# A nanobody against a helical face of a PhoU domain protein

The target is a bacterial PhoU domain-containing protein, and the sequence used here may represent just one of its domains. The binding site lies on helices, where acidic and basic side chains are interspersed with leucines and a valine.

Target sequence: MKAQYEERMQADLNEVRRKFQKVAVLVEDQVRDTVQALIGWDKDLANKVILGDRQVNRRIKQIDYLCHAFIIRHAPSAGHLRFASAVLRLNVALERIGDYAGTIGREVLQLTVPPRKVSLVISK

The binder is a nanobody of 115 residues, numbered sequentially rather than by an antibody scheme.

Starting nanobody: QVQLQESGGGLVQAGGSLRLSCAASGSVTEIIKSTWYRQAPGKQREWVATMLDDGDTEYASSVEGRFTLSRDNAKNTVYLQMNSLKPEDTAVYYCNLIIDNRLYWGQGTQVTVSS

Here is the predicted structure of the unmutated complex.
Amino acid sequence: MKAQYEERMQADLNEVRRKFQKVAVLVEDQVRDTVQALIGWDKDLANKVILGDRQVNRRIKQIDYLCHAFIIRHAPSAGHLRFASAVLRLNVALERIGDYAGTIGREVLQLTVPPRKVSLVISK
Amino acid sequence: QVQLQESGGGLVQAGGSLRLSCAASGSVTEIIKSTWYRQAPGKQREWVATMLDDGDTEYASSVEGRFTLSRDNAKNTVYLQMNSLKPEDTAVYYCNLIIDNRLYWGQGTQVTVSS
């Protein structure tokens, strides 16, 4: 009984960690797409970035729910509580990064001349 | 370590079809995101289509309705079915996969659509 309870708590914690790691990877890639959309004046990619912000926000809400449910269900120790609290704070930062990417995507859609090329990556 | 192998490109007449494959081999765990890009000569690389791990897909407006993404998780392979091909689709097509926390690129495969 006690071992089964602790196994369930650890499984719930691992699920939060796994989902958070996934969304963090998607946000990093979202930023990469944003830069590419701007450099390439790629309006289709800009639209994808704008839509991707919605997908990221959905996943962040799910993680937020799982963190709160984990805290309520398990009354975790200080270490696990600190982890859940850190995920909740980082979710706010990830959501803001996604919002900025979406804003840049909308600016790309409104450009009437090609953005100035920057020599960060020289294609040829 | 993961390696990508793209295949299925070639020469086809306008109105024809091709199916591109992007097979991942090595220590493949979970494909979180798969994306196709293309680059025509003298042009910048452009996004074509994306599929997330939950099956959600998005397509560039120039290919929507003509191109379809699919996957075979047992083979760690992503497919791009390209129908009603146009000369404007001529490009080198690149597969990009996110597996765990790393980003992998394929070598590119040439698609040429003649009129």
């Amino acid at each position: 009984m006690k071992a089964q309870y602790e196994e369930r708590m650890q499984a719930d914690l691992n699920e939060v960690r796994r989902k958070f790691q996934k969304v963090a990877v998607l946000v990093e890639d979202q930023v990469r797409d944003t830069v590419q959309a701007l450099i390439g004046w790629d309006k289709d990619l800009a639209n994808k970035v704008i839509l991707g912000d919605r997908q990221v926000n959905r996943r962040i809400k799910q993680i937020d729910y799982l963190c709160h449910a984990f805290i309520i269900r398990h009354a975790p120790s200080a270490g696990h509580l600190r982890f859940a609290s850190a995920v909740l704070r980082l979710n706010v930062a990830l959501e803001r990064i996604g919002d900025y990417a979406g804003t840049i995507g909308r600016e790309v859609l409104q450009l009437t001349v090609p953005p100035r090329k920057v020599s960060l990556v020289i294609s040829k | 370590q993961v390696q990508l192998q793209e295949s299925g490109g070639g020469l086809v007449q306008a109105g024809g079809s091709l199916r591109l494959s992007c097979a991942a081999s090595g220590s493949v765990t979970e494909i979180i995101k798969s994306t196709w890009y293309r680059q025509a000569p003298g042009k910048q690389r452009e996004w074509v289509a994306t599929m997330l791990d939950d099956g959600d897909t998005e397509y560039a407006s120039s290919v929507e309705g003509r191109f379809t993404l699919s996957r075979d998780n047992a083979k760690n392979t992503v497919y791009l079915q390209m129908n009603s091909l146009k000369p404007e689709d001529t490009a080198v097509y690149y597969c990009n996969l996110i597996i765990d926390n790393r980003l992998y690129w394929g070598q590119g495969t040439q698609v040429t659509v003649s009129s």

All structures and binding changes described here are computational predictions, not laboratory observations. Each variant is compared with the parent sequence, meaning the best design up to that point.

## The starting contacts of the three loops

In the starting model, the nanobody's CDR1 lies against the target's Lys22, Leu26 and Asp29. CDR2 reaches the target's Gln55, Arg58 and Arg59, while CDR3 meets its Asp29 and Arg32.

With glutamine in place of Lys33 in CDR1, predicted affinity decreases sharply. The lysine packs against the target's Leu26 and Asp29 and forms salt bridges with its Asp29 and Asp33, although it also sits near the like-charged target Lys48. The model cannot place the variant reliably. Glutamine can make hydrogen bonds but has no charge, which suggests that this acidic patch needs a positive partner.

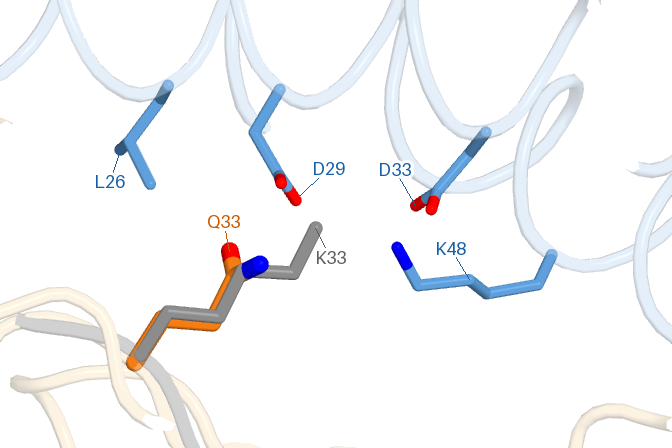
Glutamine (orange) in place of the nanobody's Lys33 (gray), with the target's Leu26, Asp29, Asp33 and Lys48 in blue. In every panel, a dashed line is a polar contact in that particular model; the discussion ignores those that don't recur across predictions.

Tyrosine in place of Asn101 in CDR3 makes the nanobody less likely to bind, by the model. The asparagine only grazes the target's Val25, and the variant's position on the target is uncertain. So slight a contact explains little, though a bulky ring may be hard to accommodate here.

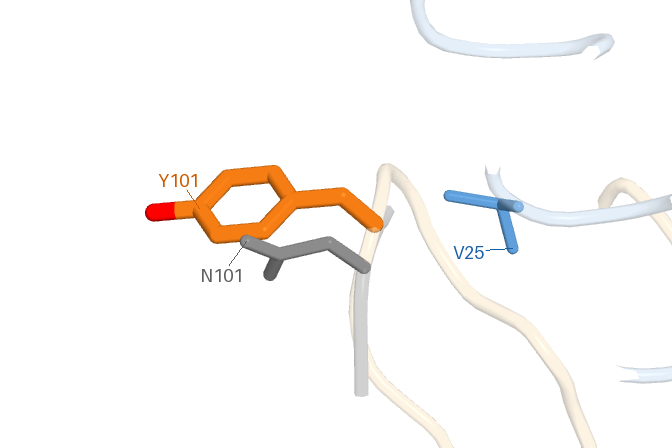
Tyrosine in place of the nanobody's Asn101, beside the target's Val25.

Combining tyrosine in place of Asp54 in CDR2 with threonine in place of Ile98 in CDR3 makes the modelled interaction much weaker. In the parent, Asp54 pairs with the target's Arg59, and Ile98 rests against the target's Asp29. No dependable complex emerges for the variant. The lost charge, the reduced nonpolar surface or both could be responsible.

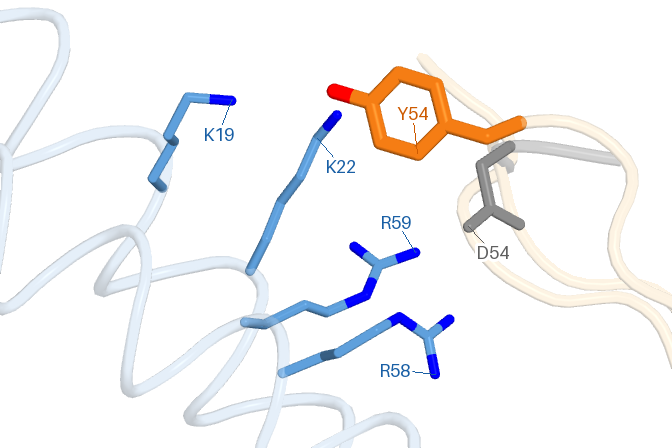
Tyrosine in place of the nanobody's Asp54, near the target's Lys22, Arg58 and Arg59.

Computed binding goes far down with serine in place of Lys33 and alanine in place of Ile98. Both original side chains touch the target's Asp29, both replacements are shorter, and the model settles on no clear arrangement. The result fits a need for the lysine's charge, but the two effects cannot be separated.

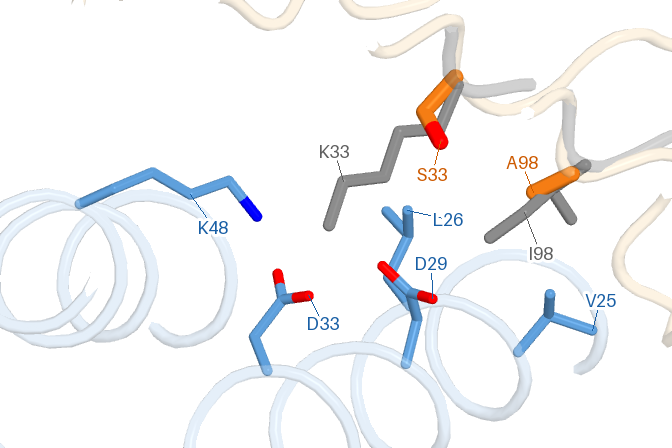
Serine and alanine in place of the nanobody's Lys33 and Ile98, with the target's Val25, Leu26, Asp29 and Asp33.

Serine in place of Ile32 in CDR1 leaves predicted affinity much lower. Isoleucine lies against the target's Leu26 and Lys22, and without it the predicted geometry is unreliable. A small polar residue probably cannot cover the leucine or the hydrocarbon stem of the lysine. The parent is still the starting sequence.

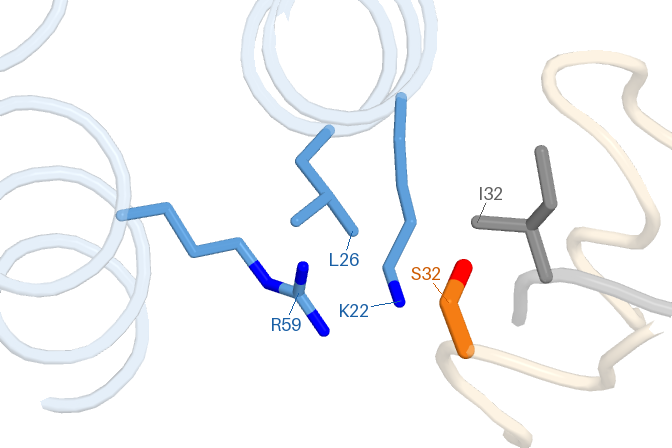
Serine in place of the nanobody's Ile32, with the target's Lys22, Leu26 and Arg59.

## CDR3 and CDR1 around the target's Asp29

With serine in place of Asn101 and arginine in place of Leu103, both in CDR3, predicted affinity increases. Serine brushes the target's Val25 as lightly as asparagine does. Arginine keeps the leucine's packing against the target's Arg32, despite their like charges, and adds a salt bridge to the target's Asp29. Meanwhile, the nanobody's Lys33 loses its contact with the target's Leu26. The new ion pair is a plausible source of the gain, though neither substitution is tested alone. This variant becomes the parent sequence.

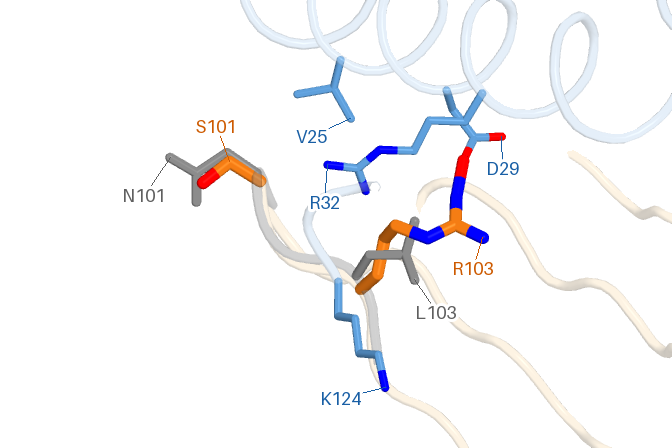
Serine and arginine in place of the nanobody's Asn101 and Leu103, with the target's Val25, Asp29 and Arg32.

A variant with phenylalanine in place of Lys33 and serine in place of Arg103 is far less likely to bind, by the model. Both parent residues form salt bridges with the target's Asp29, and the lysine also reaches the target's Asp33. Neither replacement can pair with a carboxylate in that way, and no binding mode is predicted with confidence.

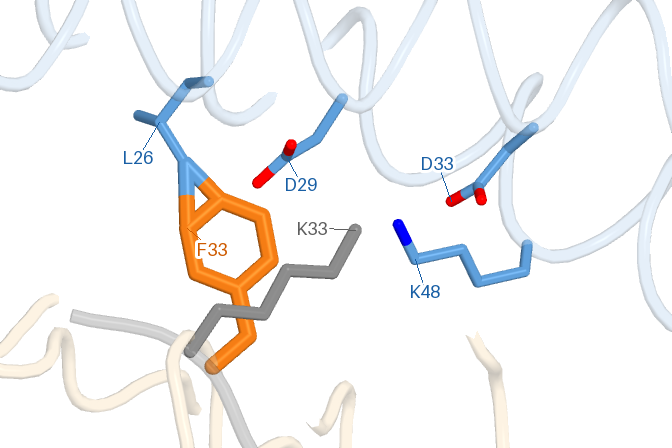
Phenylalanine in place of the nanobody's Lys33, among the target's Leu26, Asp29, Asp33 and Lys48.

Alanine in place of both Lys33 and Arg103 greatly decreases predicted affinity. The same salt bridges are removed, and the placement is again doubtful. Since alanine adds no bulk, missing charge is a more likely common explanation for these two variants than crowding. The parent keeps both basic residues.

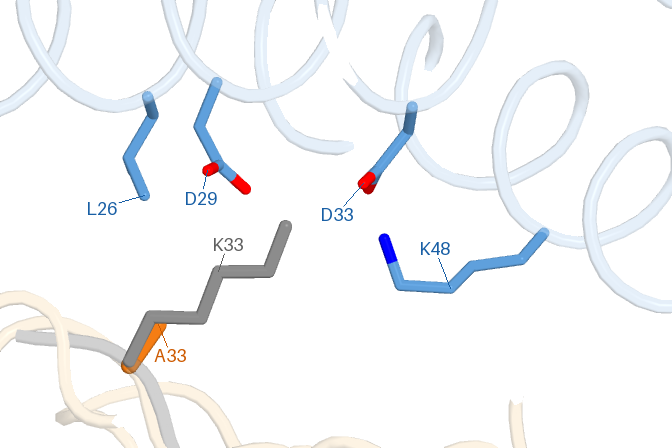
Alanine in place of the nanobody's Lys33, with the target's Leu26, Asp29, Asp33 and Lys48.

## CDR2, CDR1 and the target's basic side chains

Alanine in place of Thr50 in CDR2 leaves computed binding about the same. Threonine packs against the target's Lys48, whereas alanine hardly reaches it. That contact apparently contributes little in this arrangement, and with no clear gain the parent retains threonine.

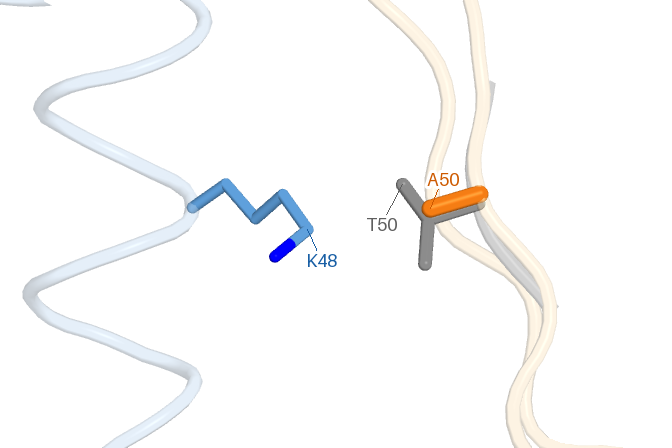
Alanine in place of the nanobody's Thr50, next to the target's Lys48.

The modelled interaction gets much weaker with asparagine in place of Lys33 and glutamate in place of Thr50. Glutamate could in principle pair with the target's Lys48, which the threonine touches, but the model gives no trustworthy structure in which to check. Asparagine gives up the salt bridges to the target's Asp29 and Asp33. Given the earlier glutamine result, that loss could be enough, so the glutamate's own effect is unknown.

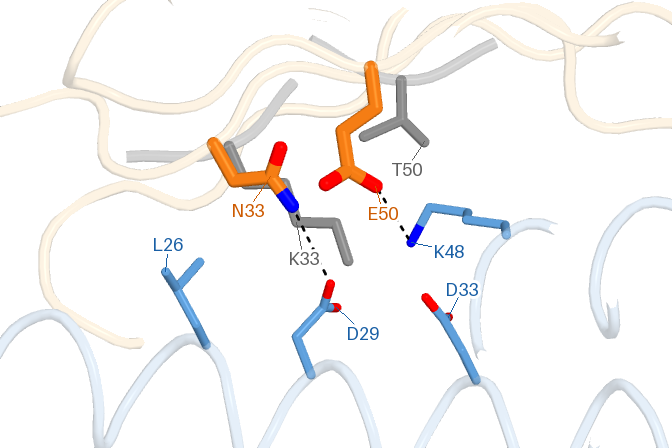
Asparagine and glutamate in place of the nanobody's Lys33 and Thr50, with the target's Asp29, Asp33 and Lys48.

Predicted affinity is essentially unchanged by glutamate in place of Asp53 in CDR2. Aspartate forms salt bridges with the target's Lys22 and Arg59, while the longer glutamate keeps only the one to Lys22. Retaining the negative charge may matter more than its exact set of partners. The substitution is not carried forward.

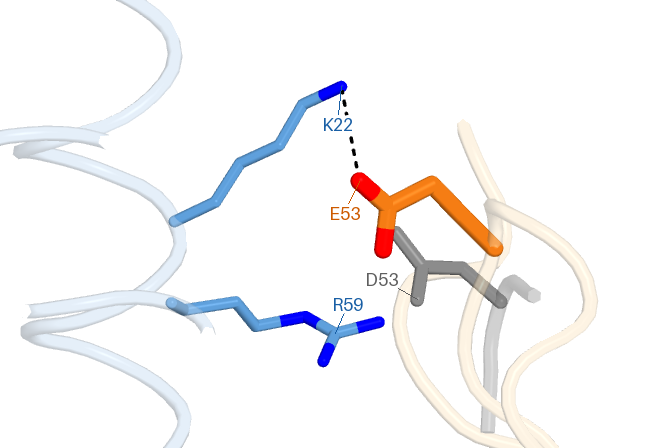
Glutamate in place of the nanobody's Asp53, with the target's Lys22 and Arg59.

Arginine in place of Glu30 in CDR1 sends computed binding steeply down. The glutamate makes a salt bridge with the target's Lys22, and the variant has no well-defined position on the target. Reversing the charge probably turns an attraction into a repulsion.

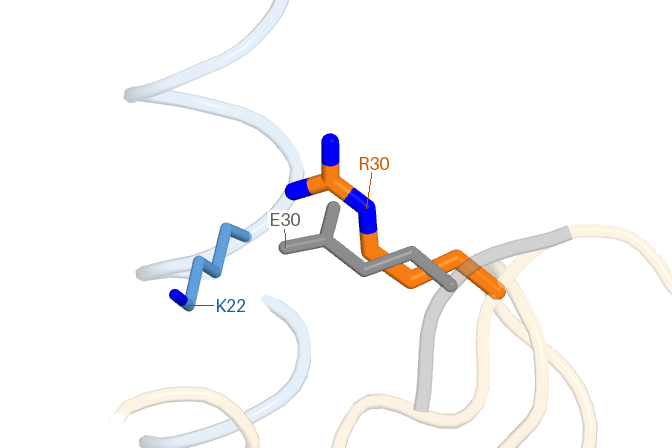
Arginine in place of the nanobody's Glu30, near the target's Lys22.

With serine in place of Asp56 in CDR2, the nanobody is about as likely to bind, by the model. Both side chains form a hydrogen bond with the target's Gln55. A neutral amide does not need a charged partner, which may be why a hydroxyl serves equally well. Aspartate stays in the parent.

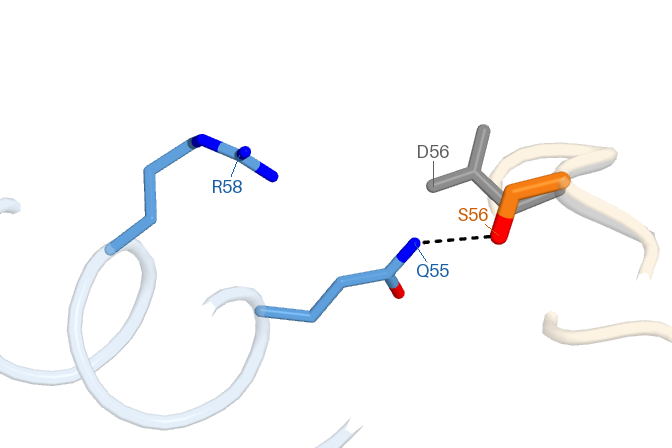
Serine in place of the nanobody's Asp56, with the target's Gln55 and Arg58.

## CDR3 and CDR2 on the two helical stretches

Lysine in place of Arg103 in CDR3 makes predicted affinity much higher. Like arginine, it forms a salt bridge with the target's Asp29 and remains near the target's Arg32. However, it packs against Val25 and Asp29 of the target instead of against Arg32.

The whole nanobody also shifts. Its Glu30 gains a salt bridge to the target's Arg59, and its Ile32 gains packing against that arginine and a backbone hydrogen bond to the target's Gln55. In exchange, the nanobody's Lys33 loses its packing on the target's Asp29 and its bridge to Asp33, and the nanobody's Asp53 no longer pairs with the target's Lys22. The slimmer lysine seems to allow a better overall fit while preserving the charge. This variant is the new parent sequence.

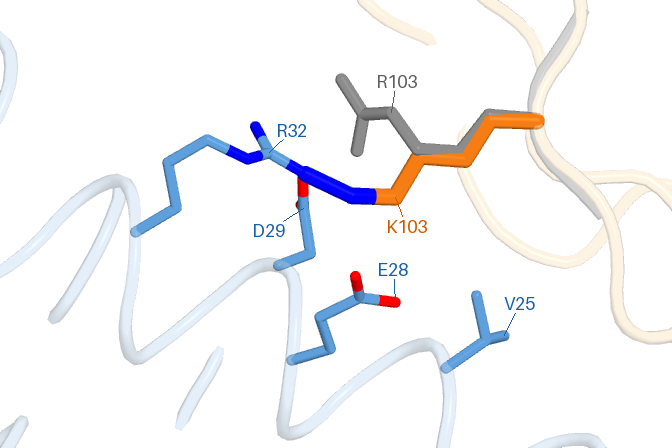
Lysine in place of the nanobody's Arg103, with the target's Val25, Glu28, Asp29 and Arg32.

Computed binding goes down with asparagine in place of Thr50. In the current parent, threonine packs against the target's Lys48 and Leu51, whereas asparagine makes only glancing contact with Lys48. The nanobody moves and gives up the contacts its Glu30 and Ile32 have just gained. Its Asp53, Asp54 and Asp56 form salt bridges to the target's Lys22, Arg59 and Arg58, respectively, but these evidently do not compensate. Alanine is tolerated in the earlier parent, so the trouble may be a larger, more polar group beside the target's leucine. Threonine is kept.

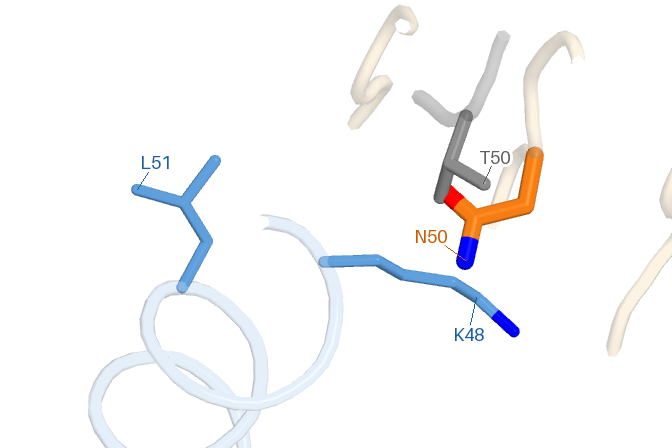
Asparagine in place of the nanobody's Thr50, with the target's Lys48 and Leu51.

Methionine in place of Leu52 in CDR2, together with asparagine in place of Ser101, makes the modelled interaction far weaker. Methionine packs against the target's Leu51 and Gln55 just as leucine does, and asparagine, like serine, touches the target's Gln21. The losses appear elsewhere: the nanobody's Ile32 and Asp53 lose their hydrogen bonds to the target's Gln55, and its Thr35 no longer packs against the target's Lys48. A subtle disturbance of the fit is possible, but the contacts do not reveal which substitution causes it. Neither is adopted.

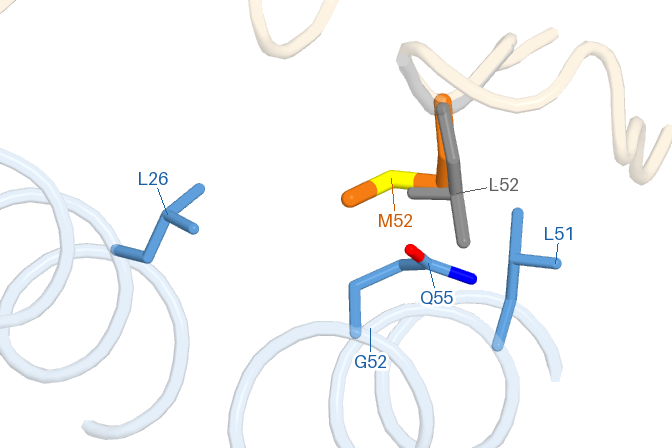
Methionine in place of the nanobody's Leu52, with the target's Leu26, Leu51, Gly52 and Gln55.

## The whole interface

The best design has serine in place of Asn101 and lysine in place of Leu103. Its predicted affinity is much higher than that of the starting nanobody, and its interface is modelled with confidence.

Final nanobody: QVQLQESGGGLVQAGGSLRLSCAASGSVTEIIKSTWYRQAPGKQREWVATMLDDGDTEYASSVEGRFTLSRDNAKNTVYLQMNSLKPEDTAVYYCNLIIDSRKYWGQGTQVTVSS

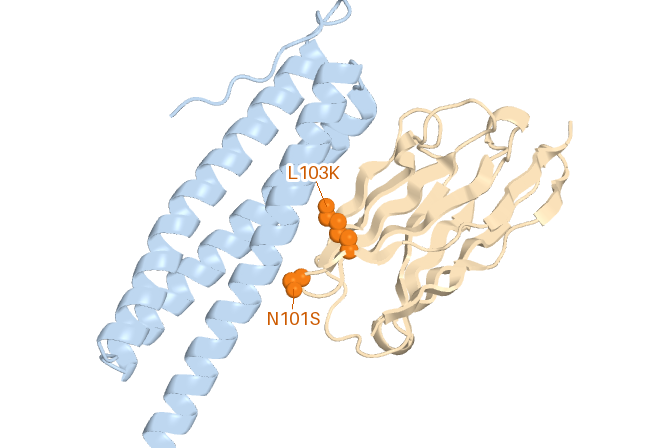
The final complex, with the target in pale blue, the nanobody in pale orange and the side chains that differ from the start as orange spheres.

The predictions favor two positive side chains aimed at the target's Asp29, supplied by the nanobody's Lys33 and Lys103. At position 103, lysine is strongly preferred to arginine. They also favor an acidic residue at nanobody position 30, facing the target's Lys22 and Arg59, and a hydrophobic one at position 32, covering the target's Leu26.

In CDR2, the preferred model keeps compact Thr50 and nonpolar Leu52 against the target's Leu51, with aspartates facing the target's Arg54, Arg58 and Arg59. Positions 50, 53 and 56 of the nanobody accept alanine, glutamate and serine, respectively, though only tested before the shift in binding position. The framework's Trp47 rests on the target's Asp44, Leu45 and Lys48, but its importance is untested.

In the nanobody, the predictions argue against neutralizing Lys33, reversing the charge of Glu30, making position 32 small and polar, or placing asparagine at 50 or tyrosine at 101. Overall, they favor complementary charges supported by close packing, since extra salt bridges alone do not ensure higher predicted affinity.